Designing a nanobody against an Hsp20/alpha crystallin family protein

A leucine on one strand of our target, an Hsp20/alpha crystallin family protein, sits in the middle of the site, with acidic residues nearby. The starting nanobody is modelled lying alongside this strand, its CDR2 paired with it backbone to backbone. Every structure and every effect on binding here is computed, not measured.

Target sequence: MRDIFDFFREMDRIFKDDFFTFDESISPRTDVHDHEDKYIVTFELPGVTKDDIDLNIYDNTIEVTAKREVKDYAKNRYSKESLSYHKVVRLPEEIDADNVKATYKNGILEITVPKKTVKKKKVRIDEQ

Starting nanobody: QVQLVESGGGLVQAGGSLRLSCAASRRISDFPEMAWFRQAPGKEREFVAKISSGISIRTYGDSVKGRFTISRDKGKNTVYLQMDSLKPEDTAVYYCAAALTDPRTSSPSEFDYWGQGTQVTVSS

Numbering runs sequentially along each chain, not by an antibody scheme. Mutations are always in the binder, and each step is compared with the parent, the best design so far.

1. What happens when we change isoleucine 57 to serine? This CDR2 residue rests against the target's Leu55, Val100, Lys101 and Ala102. Prediction: the variant ranks far worse. No reliable complex emerges, probably because a small polar side chain leaves this largely hydrophobic patch uncovered.

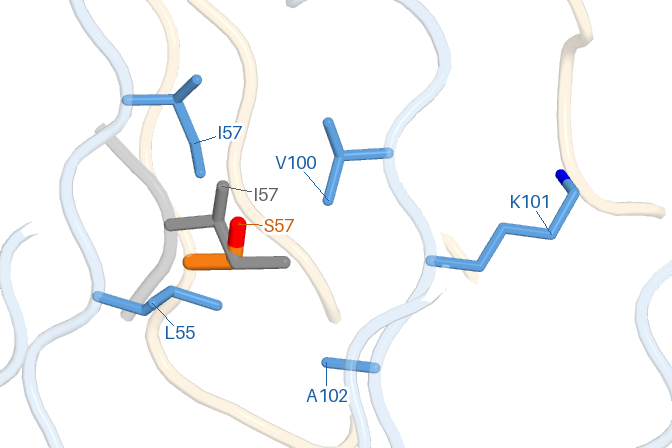
Isoleucine 57 to serine near the target's Leu55, Val100 and Ala102, with the old side chain gray, the new one orange and target residues blue. Only one of the repeated predictions is pictured each time, with dashes for its possible hydrogen bonds; a bond that most other predictions lack is treated as absent in the text.

2. What about isoleucine 57 to tyrosine, threonine 59 to valine and arginine 104 to tyrosine together? Binder Ile57 covers that same patch, Thr59 touches the target's Ile57 and Ala97, and Arg104 in CDR3 grazes target Asn99. Prediction: computed binding goes down sharply. The pose becomes uncertain. A ring may be too bulky at 57, but the three effects cannot be separated.

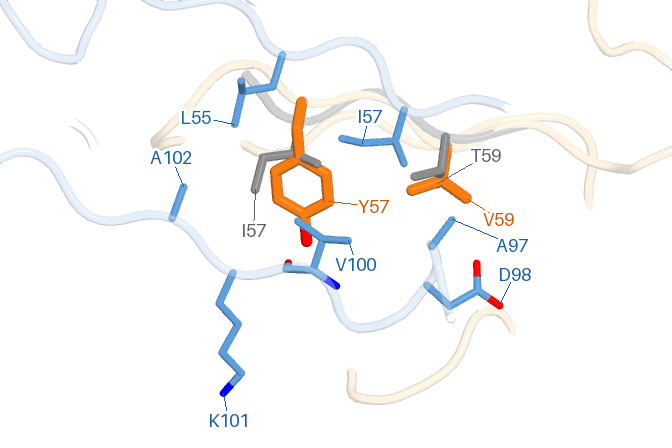
Isoleucine 57 to tyrosine and threonine 59 to valine, laid onto the parent's pose near target Leu55, Ile57, Ala97 and Val100.

3. How does lysine 50 to histidine fare? This CDR2 lysine hydrogen-bonds to the backbone of target Asp98. Prediction: it ranks much worse, with no dependable pose. Histidine is shorter and mostly uncharged, so it probably cannot replace a long, positive side chain reaching toward an acidic loop.

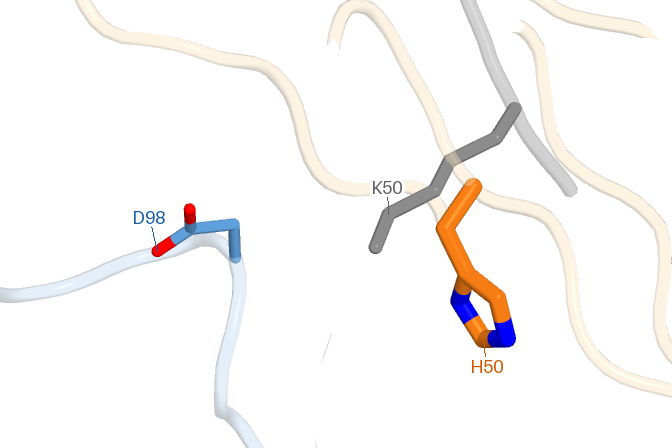
Lysine 50 to histidine, with target Asp98.

4. Suppose we change serine 56 to tyrosine and arginine 58 to threonine? Ser56 pairs with the backbone of target Ile53 and Leu55 and touches Asp54. Arg58 continues the pairing with target Leu55 and Ile57, lies against Asn56 and forms a salt bridge with Asp54. Prediction: binding is predicted to be severely impaired. The model finds no convincing complex. Crowding at 56 could be responsible, though the change at 58 may contribute.

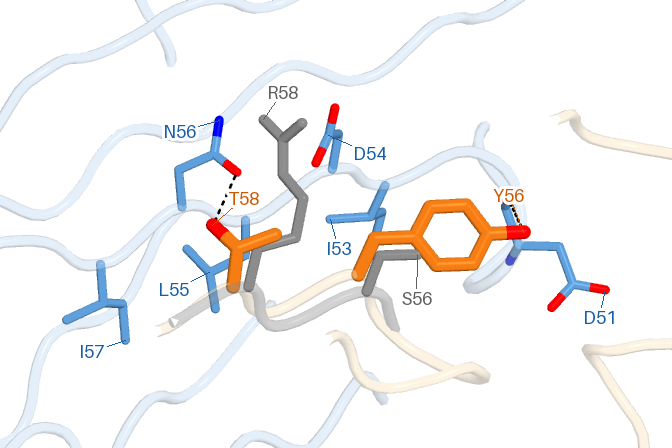
Serine 56 to tyrosine and arginine 58 to threonine, along the target strand from Ile53 to Ile57.

5. What does serine 56 to aspartate do on its own? The serine, recall, sits against target Asp54 within the strand pairing. Prediction: computed binding drops a long way, and the placement is unreliable. A negative charge beside Asp54, with target Asp51 also near, is likely to be repelled.

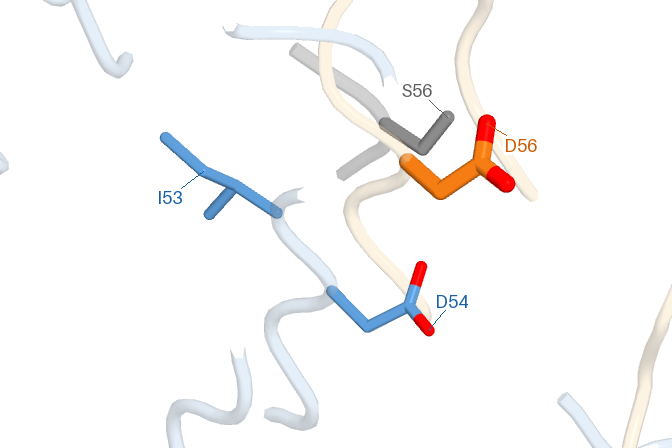
Serine 56 to aspartate, with target Ile53 and Asp54.

6. And serine 56 to asparagine, a neutral side chain at the same spot beside target Asp54? Prediction: this ranks worse. The pairing survives, and Asn56 adds hydrogen bonds to target Asp54 and the backbone of Asp51, so the contacts do not explain the decline. The milder loss than with aspartate does fit a penalty for negative charge.

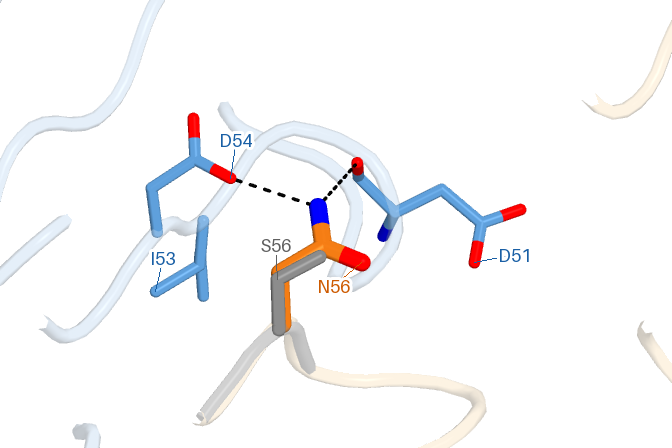
Serine 56 to asparagine, with target Asp51, Ile53 and Asp54.

7. Now, what of lysine 50 to glutamine with isoleucine 55 to glutamine? The lysine reaches target Asp98, while Ile55 nestles among the target's Lys50, Ile53, Leu55, Ala102, Thr103, Tyr104 and Leu109. Prediction: the pair ranks far worse and yields no trustworthy pose. Losing the charge could do this, as could putting an amide in a mostly hydrophobic pocket.

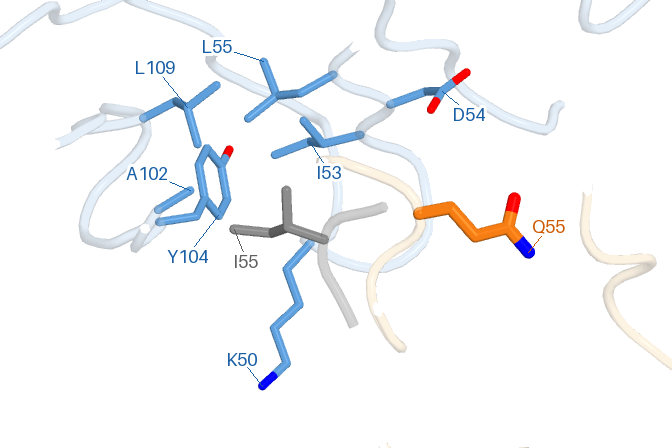
Isoleucine 55 to glutamine, laid onto the parent's pose near target Ile53, Leu55, Tyr104 and Leu109.

8. What follows from glutamate 33 to asparagine in CDR1 and aspartate 102 to proline in CDR3? Neither old residue has a lasting contact with the target. Prediction: computed binding goes up, and this becomes the parent. The new residues make no steady contact either, but binder Lys50 gains a salt bridge with target Asp98, while Ile55 loses touch with target Tyr104. Removing two negative charges may suit this acidic site, or proline may steady the loop; neither mutation is tested alone.

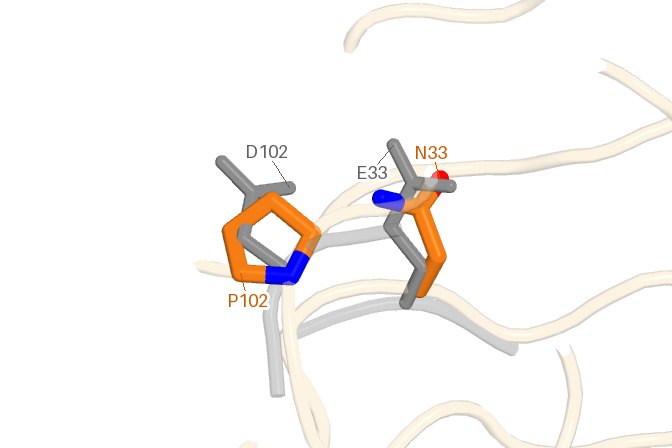
Glutamate 33 to asparagine and aspartate 102 to proline, with no target residue close enough to draw.

9. What do you expect from proline 32 to alanine? This CDR1 proline has no steady hold on the target. Prediction: the variant ranks better and is carried forward. Alanine has none either, so contacts offer no explanation. Perhaps the loop settles more easily without proline's constraint.

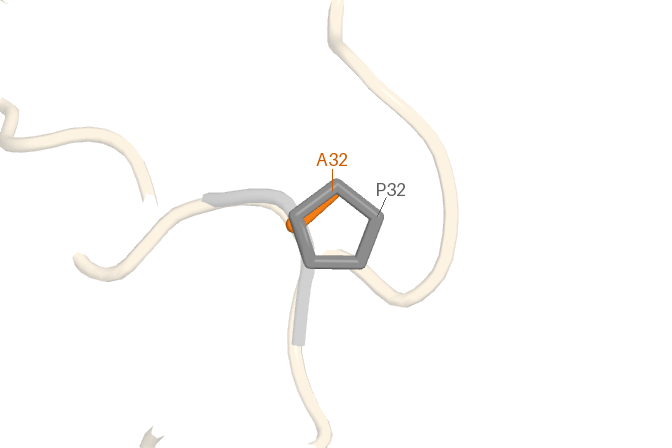
Proline 32 to alanine, with no target residue near enough to show.

10. How about glycine 54 to threonine, serine 56 to glycine and arginine 104 to threonine? Gly54 brushes the target's Lys50 and Asp51, Ser56 pairs with the strand, and Arg104 now has a backbone hydrogen bond to target Asn99. Prediction: computed binding falls steeply, leaving no well-defined complex. Glycine permits backbone angles that other residues resist, so removing one and adding another may distort CDR2, though no single cause is isolated.

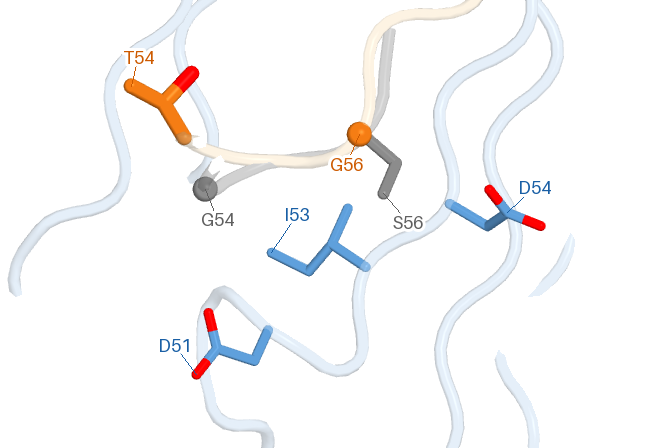
Glycine 54 to threonine and serine 56 to glycine, with target Asp51, Ile53 and Asp54.

11. Where do glycine 54 to valine and threonine 59 to serine take us? The glycine skims target Lys50 and Asp51, and the threonine leans on target Ile57 and Ala97. Prediction: the design ranks far below the parent, its pose uncertain. Valine may strain the loop, and serine lacks a methyl group for packing; either could matter.

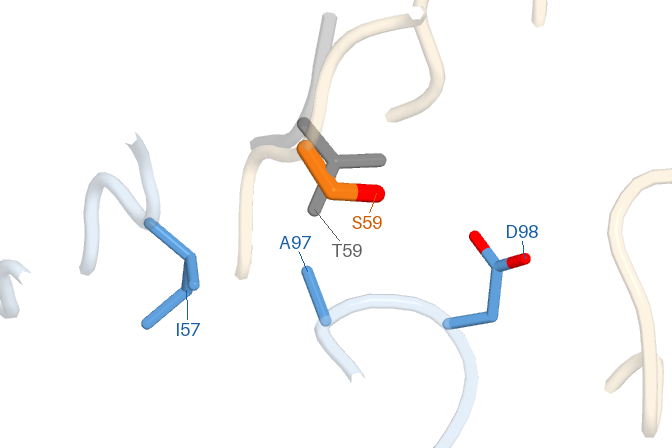
Threonine 59 to serine, with target Ile57, Ala97 and Asp98.

12. What is the effect of isoleucine 57 to proline with serine 106 to threonine? The isoleucine now touches target Leu55, Val100 and Lys101, and Ser106 in CDR3 hydrogen-bonds to target Asp98. Prediction: these mutations are predicted to impair binding greatly. No credible pose remains. Proline fits poorly within a paired strand, making it the likelier, though unproven, cause.

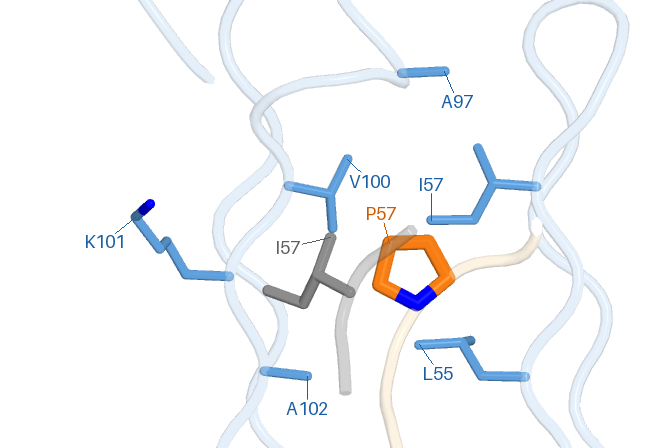
Isoleucine 57 to proline, near target Leu55, Val100, Lys101 and Ala102.

13. What if we combine glycine 54 to arginine, serine 56 to threonine and isoleucine 57 to threonine? The old residues respectively graze target Lys50 and Asp51, pair with the strand, and cover the patch around target Val100. Prediction: computed binding goes far down, and the nanobody has no settled placement. Arginine might complement Asp51, but a polar residue at 57 plausibly repeats the problem of step 1, and the other changes may add to it.

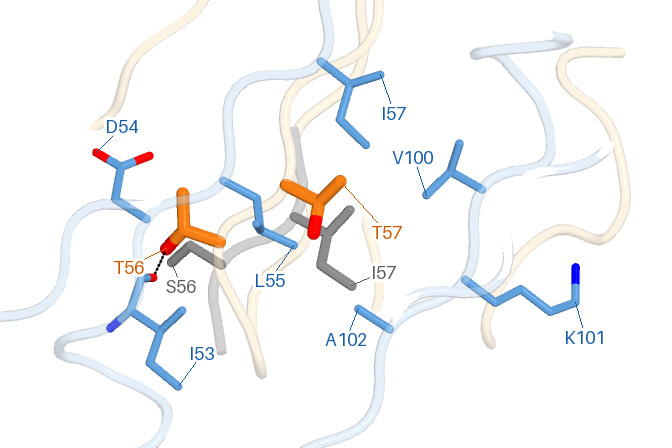
Serine 56 to threonine and isoleucine 57 to threonine, near target Asp54, Leu55 and Val100.

14. How do arginine 58 to asparagine, arginine 104 to tyrosine and serine 107 to alanine compare? Arg58 pairs with the strand and forms a salt bridge with target Asp54, Arg104 has its backbone bond to target Asn99, and Ser107 makes no steady contact. Prediction: the combination is predicted to improve binding and becomes the parent. Asn58 keeps the pairing and trades the salt bridge for a hydrogen bond to target Asn56, which framework Tyr60 now also bonds to. Binder Tyr104 keeps the bond to Asn99, Ala107 has no lasting contact, and binder Ile57 slips off target Leu55. The bonds around Asn56 may help, but the credit belongs to the set.

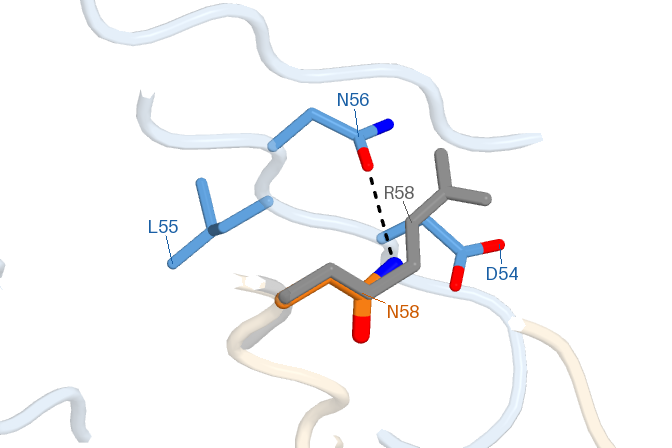
Arginine 58 to asparagine, with target Asp54, Leu55 and Asn56.

15. What comes of lysine 50 to asparagine? In this parent the lysine forms a salt bridge with target Asp98. Prediction: the variant ranks worse. Asn50 has no steady partner, and binder Ser106 also loses its hydrogen bond to Asp98, although Ile55 regains target Tyr104. As with histidine, the likely shortfall is in reach and positive charge.

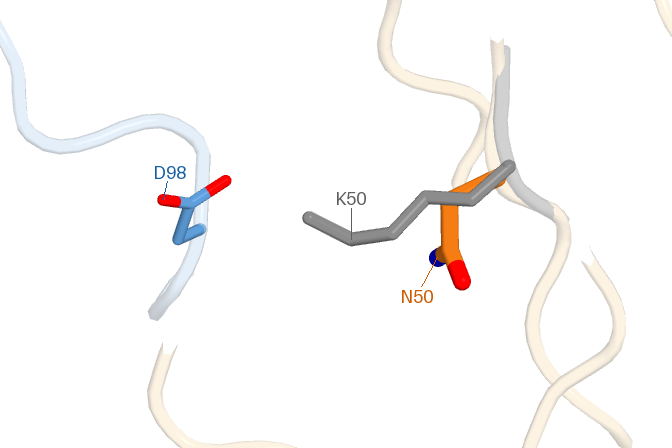
Lysine 50 to asparagine, with target Asp98.

16. What happens with serine 56 to methionine and isoleucine 57 to phenylalanine? The serine still pairs with the strand beside target Asp54, and the isoleucine rests on target Val100 and Lys101. Prediction: there is a large fall in computed binding, with no reliable complex. Both replacements are bigger, and one or both may push the strands apart.

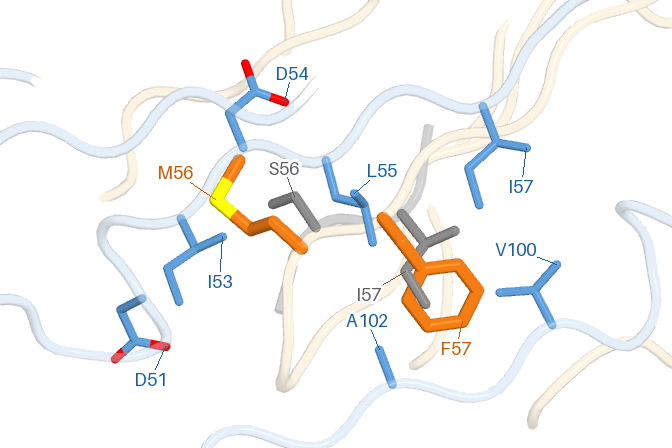
Serine 56 to methionine and isoleucine 57 to phenylalanine, near target Asp54, Leu55 and Val100.

17. And what of asparagine 58 to lysine with serine 109 to glutamate? Asn58 pairs with the strand and hydrogen-bonds to target Asn56, while Ser109 in CDR3 has no regular contact. Prediction: computed binding is about unchanged, so the parent stays. Lys58 keeps the pairing and swaps that side-chain bond for a salt bridge with target Asp54; Glu109 finds no steady partner. Binder Ile55 and Ile57 regain target Tyr104 and Leu55, respectively. The two arrangements seem comparable, unless the glutamate masks a difference.

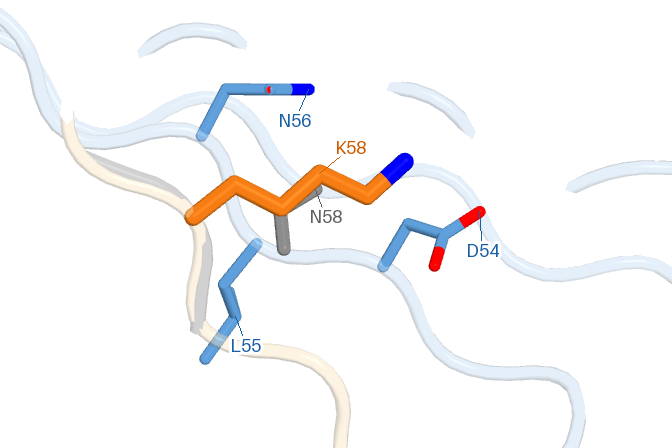
Asparagine 58 to lysine, with target Asp54, Leu55 and Asn56.

The best design is that of step 14, which ranks far better than the start and has a confidently predicted interface. It carries proline 32 to alanine, glutamate 33 to asparagine, arginine 58 to asparagine, aspartate 102 to proline, arginine 104 to tyrosine and serine 107 to alanine.

Final nanobody: QVQLVESGGGLVQAGGSLRLSCAASRRISDFANMAWFRQAPGKEREFVAKISSGISINTYGDSVKGRFTISRDKGKNTVYLQMDSLKPEDTAVYYCAAALTPPYTSAPSEFDYWGQGTQVTVSS

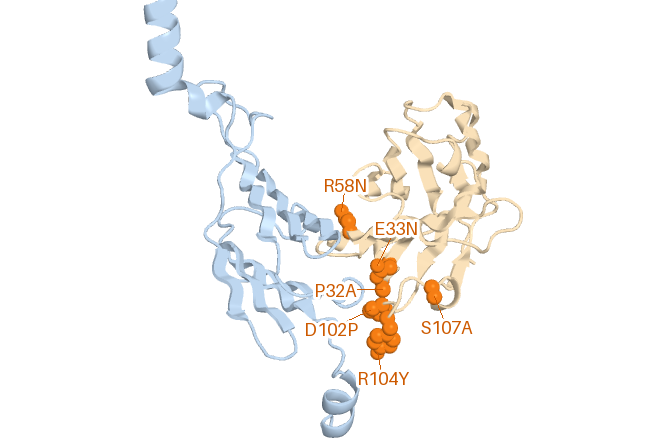
The final complex, target pale blue and binder pale orange, with side chains that differ from the start as orange spheres.

So what does this target want? The predictions favor a CDR2 whose positions 56 and 58 pair with the backbone of target Ile53, Leu55 and Ile57. They favor small, neutral serine at 56, isoleucine at 57 against target Val100 and Lys101, and lysine at 50 reaching target Asp98. Position 58 accepts asparagine facing target Asn56, or lysine or arginine facing Asp54. Binder Gly54, hydrophobic Ile55 and Thr59 appear worth keeping, although they change only in combinations.

Around this core, binder Tyr60 bonds to target Asn56, CDR3 positions 104 and 106 hold target Asn99 and Asp98, and framework Lys65 and Lys74 form salt bridges with target Asp59 and Asp51. The predictions argue against negative charge at 56, a small polar residue at 57 and a short, neutral one at 50, and less certainly against bulk or proline at 56 and 57 respectively. They favor keeping the center of CDR2 intact and exploring its edge and the neighboring loops.